User: The target is a KaiB domain-containing protein from Thiosulfativibrio zosterae.

Target sequence: MLEMPGVIMYKFRLFYVANKSSESKIAAFKESLQANMIEPWDLELIDVMEKPEIAAENNIFATPTLIRNLPEPVKKLIIDLTKLNDIVLQLTK

Starting nanobody, numbered sequentially along the chain: QVQLQESGGGLVQAGGSLRLSCAASGSTSSIYLMGWYRQAPGKQRELLASINSAGKTLYADSVKDRFTISRDNAKNTVYLQINSLKPEDTAVYYCNSYSQEDTLHADEYWGQGTQVTVSS

Predicted complex (target, then binder):
Amino acid sequence: MLEMPGVIMYKFRLFYVANKSSESKIAAFKESLQANMIEPWDLELIDVMEKPEIAAENNIFATPTLIRNLPEPVKKLIIDLTKLNDIVLQLTK
Amino acid sequence: QVQLQESGGGLVQAGGSLRLSCAASGSTSSIYLMGWYRQAPGKQRELLASINSAGKTLYADSVKDRFTISRDNAKNTVYLQINSLKPEDTAVYYCNSYSQEDTLHADEYWGQGTQVTVSS
Repeated sequence: MLEMPGVIMYKFRLFYVANKSSESKIAAFKESLQANMIEPWDLELIDVMEKPEIAAENNIFATPTLIRNLPEPVKKLIIDLTKLNDIVLQLTK
Repeated sequence: QVQLQESGGGLVQAGGSLRLSCAASGSTSSIYLMGWYRQAPGKQRELLASINSAGKTLYADSVKDRFTISRDNAKNTVYLQINSLKPEDTAVYYCNSYSQEDTLHADEYWGQGTQVTVSS
């Protein structure tokens, strides 16, 4: 689909290890995106224990790691999901 | 799936006002962003305003002092108040929405548009 003028699409991938602690923190992160983003976005969740080949292809050495694939340039952040405000601010600069 | 229905367009004299409505139906709980666009004859469709699920808004510079976007969550409806209308505002006005129901891609939906015609 062609981009509309003046609309920036954000594409995120979150590499993580699934457990009870990470599940609730990821839900809070999604809520933070919904509340703070005014641009369209999507979020792909990648459990590195289930998909180690994808983690290796992306040079993931720690979790959680967030990659913003769009807009360019690509950004890669090792993140602390307990500090949600810092994450969203960094992702939109 | 989401369906969007715009209404409230029509013919208005310059200096007048209209309130456009965009009612969403279907899988509305997954909508995180809604926006208003317009397209005049021979021009590209342009973003006017958007509103997210928390009520945060963004406006195009060309309209920010005259247009106001708002949301009624109980009715799943987004409004665009368009004031101090000029003949240059003549266009088809479209609503869209973005939803993400799975963990892969956001889905984009559009209404069919409502005509606004501003006479001098």

Expert: All structures and changes in binding described here are predictions, not measurements.

User: What happens with Ala106 to Ser, in the binder's CDR3?

Expert: Ala106 hydrogen-bonds through its backbone to the target's Asp42. The mutant comes out ahead in the prediction and becomes the working design. Serine keeps that bond and adds others to Asp42 and the Trp41 backbone, so a small hydroxyl probably suits this strand's polar groups. The binder's Gln100 also shifts its hydrogen bond from Leu43 to Trp41.

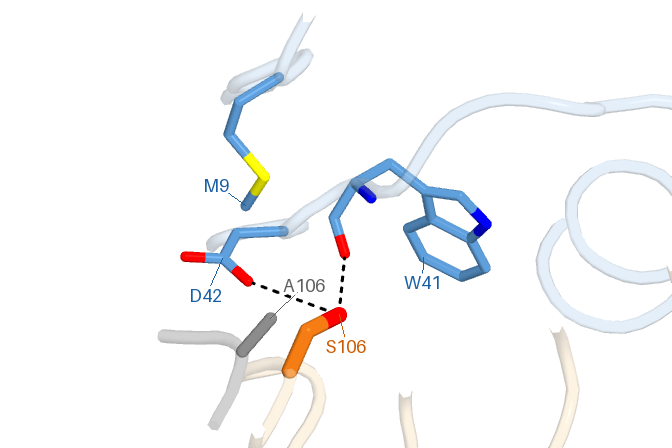
Ala106 to Ser near Trp41 and Asp42, with the old side chain gray, the new one orange and target residues blue. In every panel, a dashed line is a polar contact in that particular model; the text follows the consensus of the predictions, so the two can differ.

User: And Tyr32 to Phe, in CDR1?

Expert: Tyr32 rests against the target's Gln34, Pro40 and Trp41 and hydrogen-bonds to the Trp41 backbone. Predicted binding is much weaker. Phenylalanine touches only Trp41, suggesting that the hydroxyl helps position the ring.

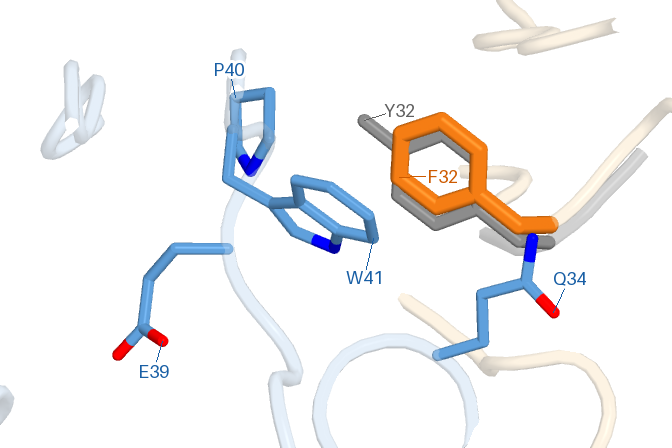
Tyr32 to Phe, with the target's Gln34, Pro40 and Trp41.

User: What about Ser106 to Ile?

Expert: Ser106 bonds to the target's Trp41 and Asp42. This mutant underperforms by a wide margin in silico. Isoleucine touches the target's Met9 but loses all those bonds, probably because it is bulky and has no hydroxyl.

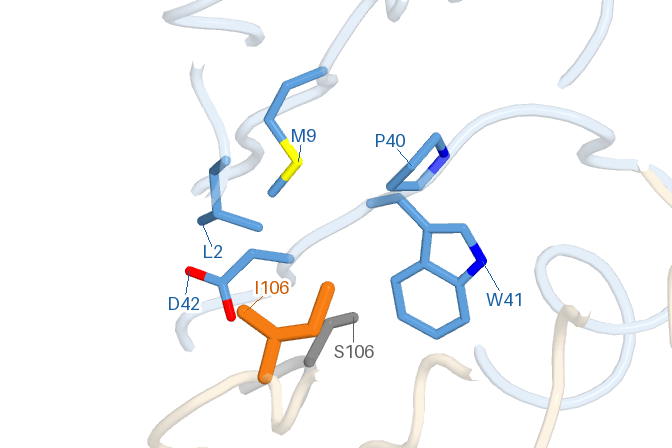
Ser106 to Ile, with the target's Met9, Trp41 and Asp42.

User: How does Tyr32 to Glu fare?

Expert: It removes the ring lying against the target's Gln34, Pro40 and Trp41. The predicted effect is strongly negative. No reliable binding arrangement emerges, so I can only suggest that a charge is unwelcome on this largely nonpolar patch.

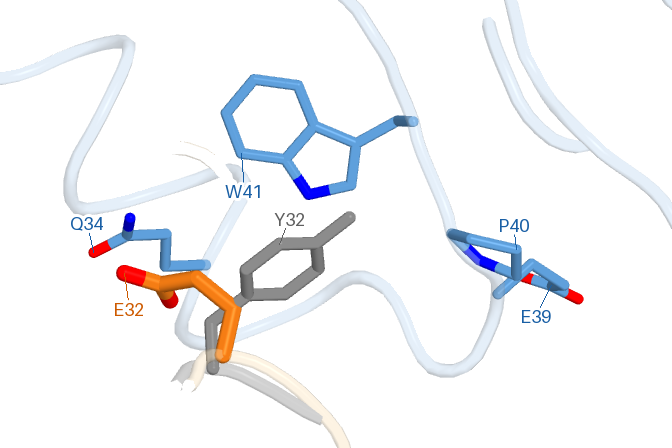
Tyr32 to Glu, laid onto the earlier design's pose near the target's Pro40 and Trp41.

User: What does Leu58 to Lys do, in CDR2?

Expert: Leu58 touches the target's Ile38. Predicted binding is stronger, and Lys58 joins Ser106 in the working design. Lysine's hydrocarbon stem keeps the Ile38 contact while its positive tip forms a salt bridge with neighboring Glu39, the likely source of the gain.

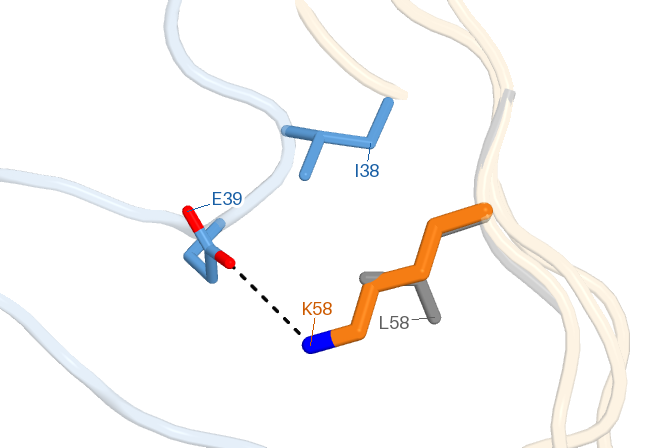
Leu58 to Lys, with the target's Ile38 and Glu39.

User: Suppose Tyr32 to Leu, Tyr98 to His and His105 to Ser come together?

Expert: Tyr32 has its usual contacts around the target's Trp41. In CDR3, Tyr98 touches the target's Met1 and Pro40, and His105 hydrogen-bonds to Asp42. The mutant comes out behind in the prediction. Leu32 retains only Trp41, His98 only Pro40, and Ser105 merely grazes Lys11 and Asp42. Each gives something up, so none can be singled out.

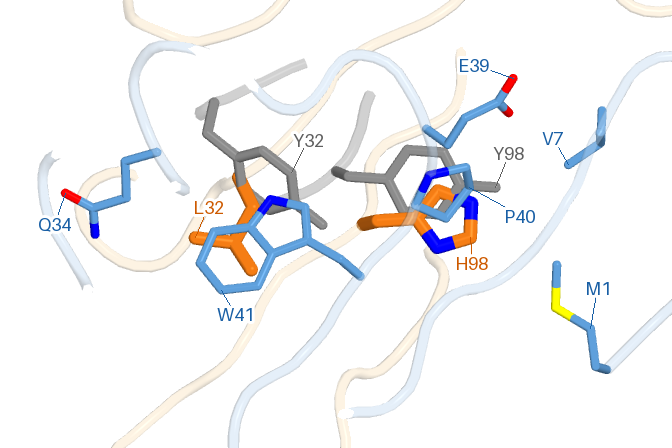
Tyr32 to Leu and Tyr98 to His, with the target's Met1, Pro40 and Trp41.

User: And Tyr32 to Ile on its own?

Expert: Tyrosine spans the target's Gln34, Pro40 and Trp41, with a hydrogen bond to the last. Predicted binding is about unchanged, and Tyr32 stays. Isoleucine touches only Trp41, just as phenylalanine does, so the contacts don't explain their different outcomes. The hydrogen bond is apparently not essential for every side chain here.

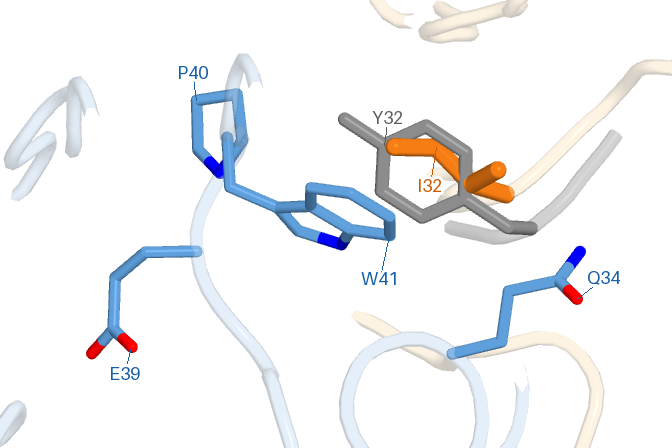
Tyr32 to Ile, with the target's Gln34, Pro40 and Trp41.

User: What about Gln100 to Trp, in CDR3?

Expert: Gln100 lies against the target's Trp41 and hydrogen-bonds to its backbone. The mutant is inferior by the score. The large ring sits against Asp42 and Leu43 instead, which probably fails to make up for leaving Trp41.

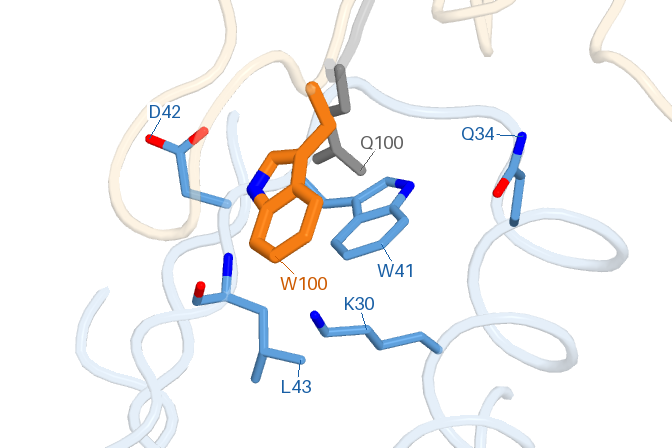
Gln100 to Trp, with the target's Trp41, Asp42 and Leu43.

User: How does Tyr32 to Phe behave with Lys58 present?

Expert: Tyr32 still meets the target's Gln34, Pro40 and Trp41. Again the mutant falls far behind in the prediction. Phenylalanine keeps Gln34 and Trp41 but loses Pro40 and the hydrogen bond, and the binder's Gln100 loses its bond to Trp41 too. A ring without the hydroxyl may sit poorly here.

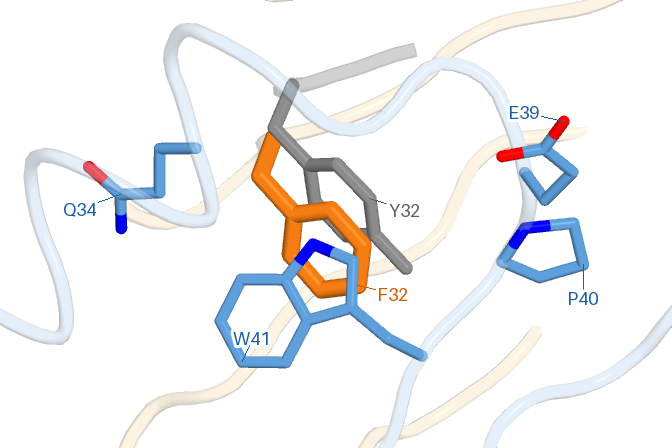
Tyr32 to Phe, with the target's Gln34, Pro40 and Trp41.

User: And Leu104 to Tyr, in CDR3?

Expert: Leu104 touches the target's Lys30, Leu43 and Leu45, and its backbone pairs with that of Leu43. The predicted effect is neutral, so leucine remains. Tyrosine keeps all this and reaches the target's Ile26, but the binder's Ser106 loses a bond to Asp42. Gains and losses may cancel.

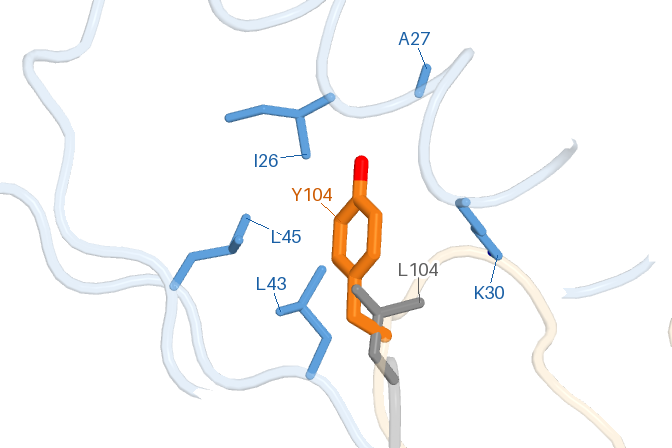
Leu104 to Tyr, with the target's Ile26, Lys30, Leu43 and Leu45.

User: What does Tyr98 to Glu do?

Expert: Tyr98 covers the target's Met1 and Pro40. Predicted binding is far weaker. The complex has no dependable pose, but a carboxylate is plausibly a poor substitute for a ring against these nonpolar residues.

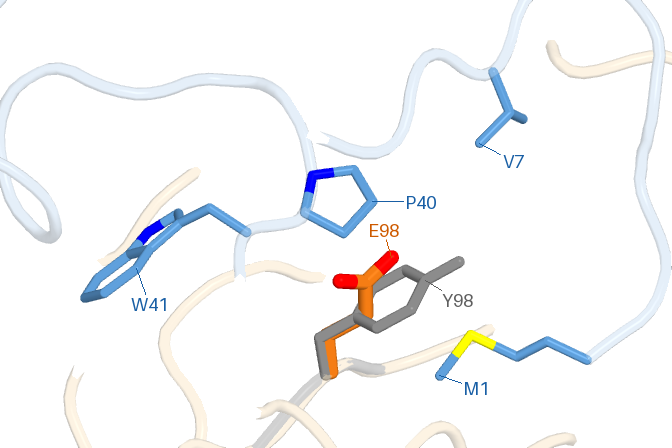
Tyr98 to Glu, laid onto the earlier design's pose near the target's Met1 and Pro40.

User: What about Leu33 to Val, Gln100 to Phe and Leu104 to Asp?

Expert: Leu33, in CDR1, spans the target's Ile38, Glu39 and Pro40. Gln100 bonds to Trp41, and Leu104 meets Lys30, Leu43 and Leu45. The combination is greatly inferior by the score. Val33 reaches only Ile38, Phe100 touches Trp41 without bonding, and Asp104 keeps only Leu45, losing the backbone pairing. Any of these losses could contribute.

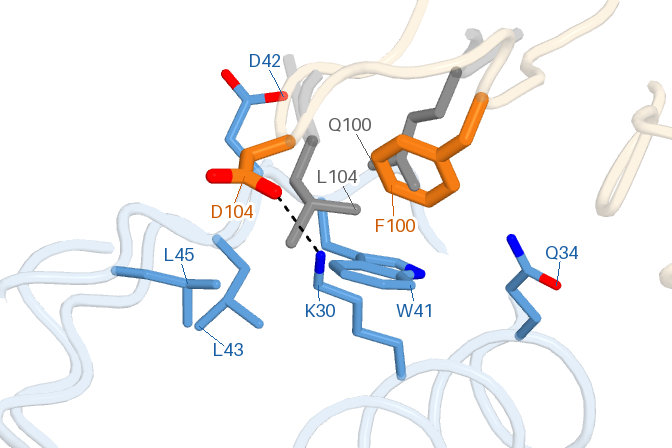
Leu104 to Asp and Gln100 to Phe, with the target's Trp41, Leu43 and Leu45.

User: And Tyr32 to Phe with Leu33 to Tyr and Ser106 to Glu?

Expert: Tyr32 and Leu33 together cover the target's Gln34 and Ile38 through Trp41, while Ser106 bonds to Trp41 and Asp42. In silico, the mutant underperforms heavily. Phe32 loses Pro40 and its hydrogen bond, Tyr33 loses Ile38, and Glu106 gives up serine's side-chain bonds while bringing negative charge near Asp42. Repulsion is plausible, but Phe32 alone already causes a large drop.

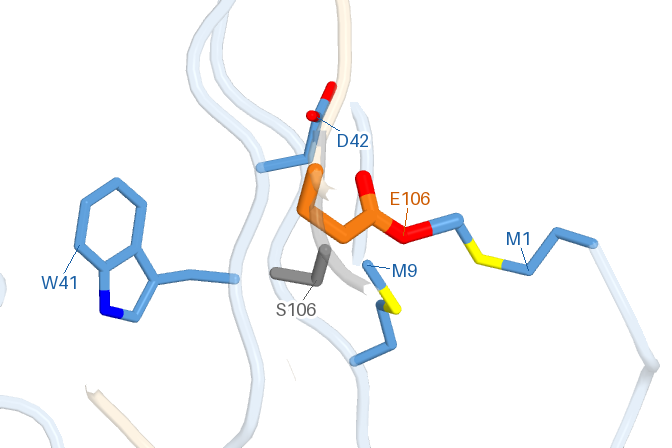
Ser106 to Glu, with the target's Met9, Trp41 and Asp42.

User: How about Thr57 to Ala, Gln100 to His and Asp107 to Arg?

Expert: Thr57, in CDR2, just brushes the target's Ile38, Gln100 touches and bonds to Trp41, and Asp107, in CDR3, has no stable target contact. The predicted effect is positive, and all three enter the working design. His100 preserves both Trp41 interactions, while Ala57 and Arg107 make no lasting contact. The binder's Ser50 and Lys58 gain bonds to the backbones of the target's Ile38 and Gly6, respectively, though some packing on Ile38 is lost. Added positive charge might suit this acidic surface, but no single replacement can be credited.

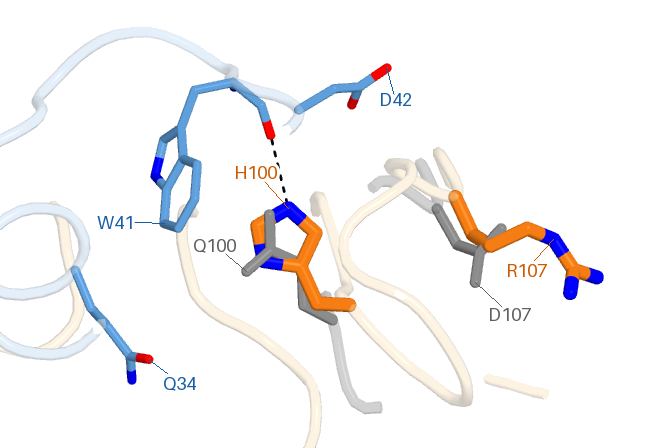
Gln100 to His and Asp107 to Arg, with the target's Trp41 and Asp42.

User: What happens with Leu104 to Tyr, His105 to Gly and Ser106 to Ala?

Expert: Leu104 touches the target's Lys30 and pairs with Leu43, His105 bonds to Asp42, and Ser106 bonds to Trp41 and Asp42. The mutant comes out far behind in the prediction. Tyr104 now touches only Glu44, Gly105 scarcely meets Asp42, and Ala106 keeps just its backbone bond. Since Tyr104 alone is neutral in an earlier design, the lost polar side chains are likelier causes.

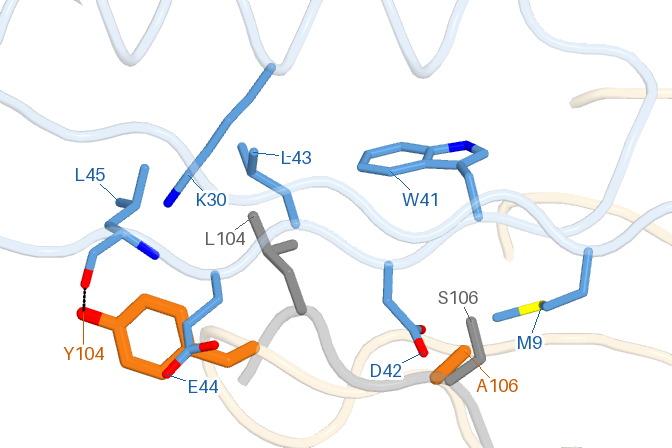
Leu104 to Tyr and Ser106 to Ala, with the target's Trp41, Asp42, Leu43 and Glu44.

User: And Lys56 to Leu, Lys58 to Tyr and His100 to Glu?

Expert: Lys56, in CDR2, hydrogen-bonds to the target's Asn36. Lys58 engages Gly6, Ile38 and Glu39, and His100 holds Trp41. Predicted binding weakens sharply. There is no trustworthy pose to inspect, but removing two positive charges and adding a negative one probably suits Glu39 and Asp42 poorly.

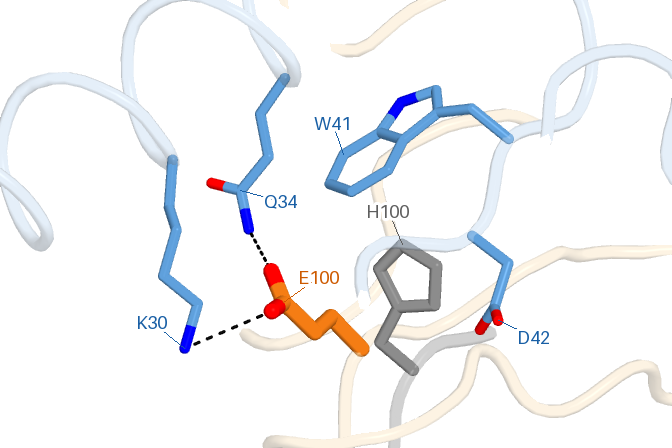
His100 to Glu, with the target's Trp41 and Asp42.

User: What about Ser50 to Phe, in CDR2?

Expert: Ser50 hydrogen-bonds to the backbone of the target's Ile38. The mutant is level with the working design by the score, so serine stays. Phenylalanine nestles against the target's Val7, Ile38 and Pro40, but serine's bond disappears, as does the one from the binder's Lys58 to Gly6. This looks like an even trade.

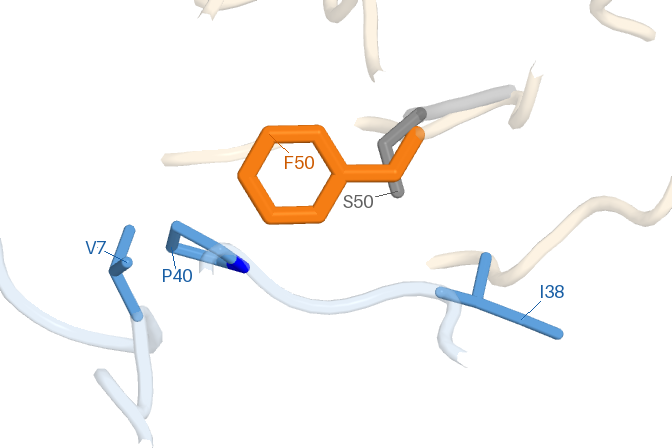
Ser50 to Phe, with the target's Val7, Ile38 and Pro40.

User: Which design is best overall, and what does this target want?

Expert: The best carries Thr57 to Ala, Leu58 to Lys, Gln100 to His, Ala106 to Ser and Asp107 to Arg. Its predicted binding is much stronger than the starting nanobody's, and its interface is modelled with confidence.

Final sequence: QVQLQESGGGLVQAGGSLRLSCAASGSTSSIYLMGWYRQAPGKQRELLASINSAGKAKYADSVKDRFTISRDNAKNTVYLQINSLKPEDTAVYYCNSYSHEDTLHSREYWGQGTQVTVSS

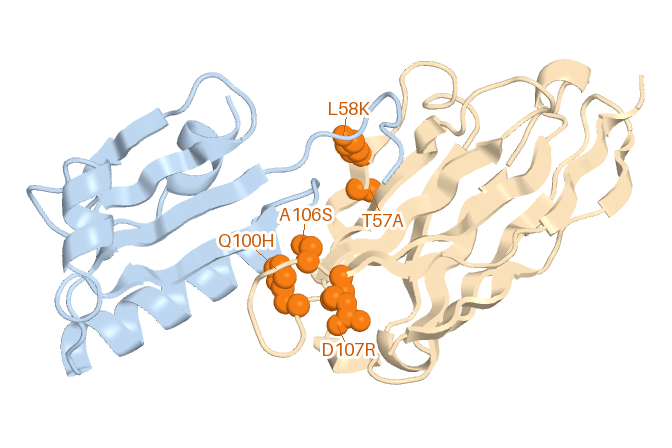
The whole final complex, with the target pale blue, the binder pale orange and side chains differing from the start as orange spheres.

The predictions favor a binder that follows the target from Ile38 to Leu43, covering nonpolar side chains and bonding to the backbone. At the target's Trp41 and Asp42, they favor a small hydroxyl at binder position 106, histidine or glutamine at 100, and probably histidine at 105. Lysine at 58 suits both Ile38 and Glu39.

Around the target's Pro40, the binder's Tyr32, Leu33 and Tyr98 provide packing, with isoleucine tolerated at 32. Position 104 accepts leucine or tyrosine against Leu43, and 50 accepts serine or phenylalanine. The framework's Tyr37, Arg45, Leu47 and Trp110 cover the target's Met4 and Val7, though no mutant tests them.

The predictions disfavor phenylalanine at 32, glutamate at 32 or 98, tryptophan at 100 and isoleucine at 106. Acidic residues at 100, 104 and 106 also look unpromising, although they appear only in combinations.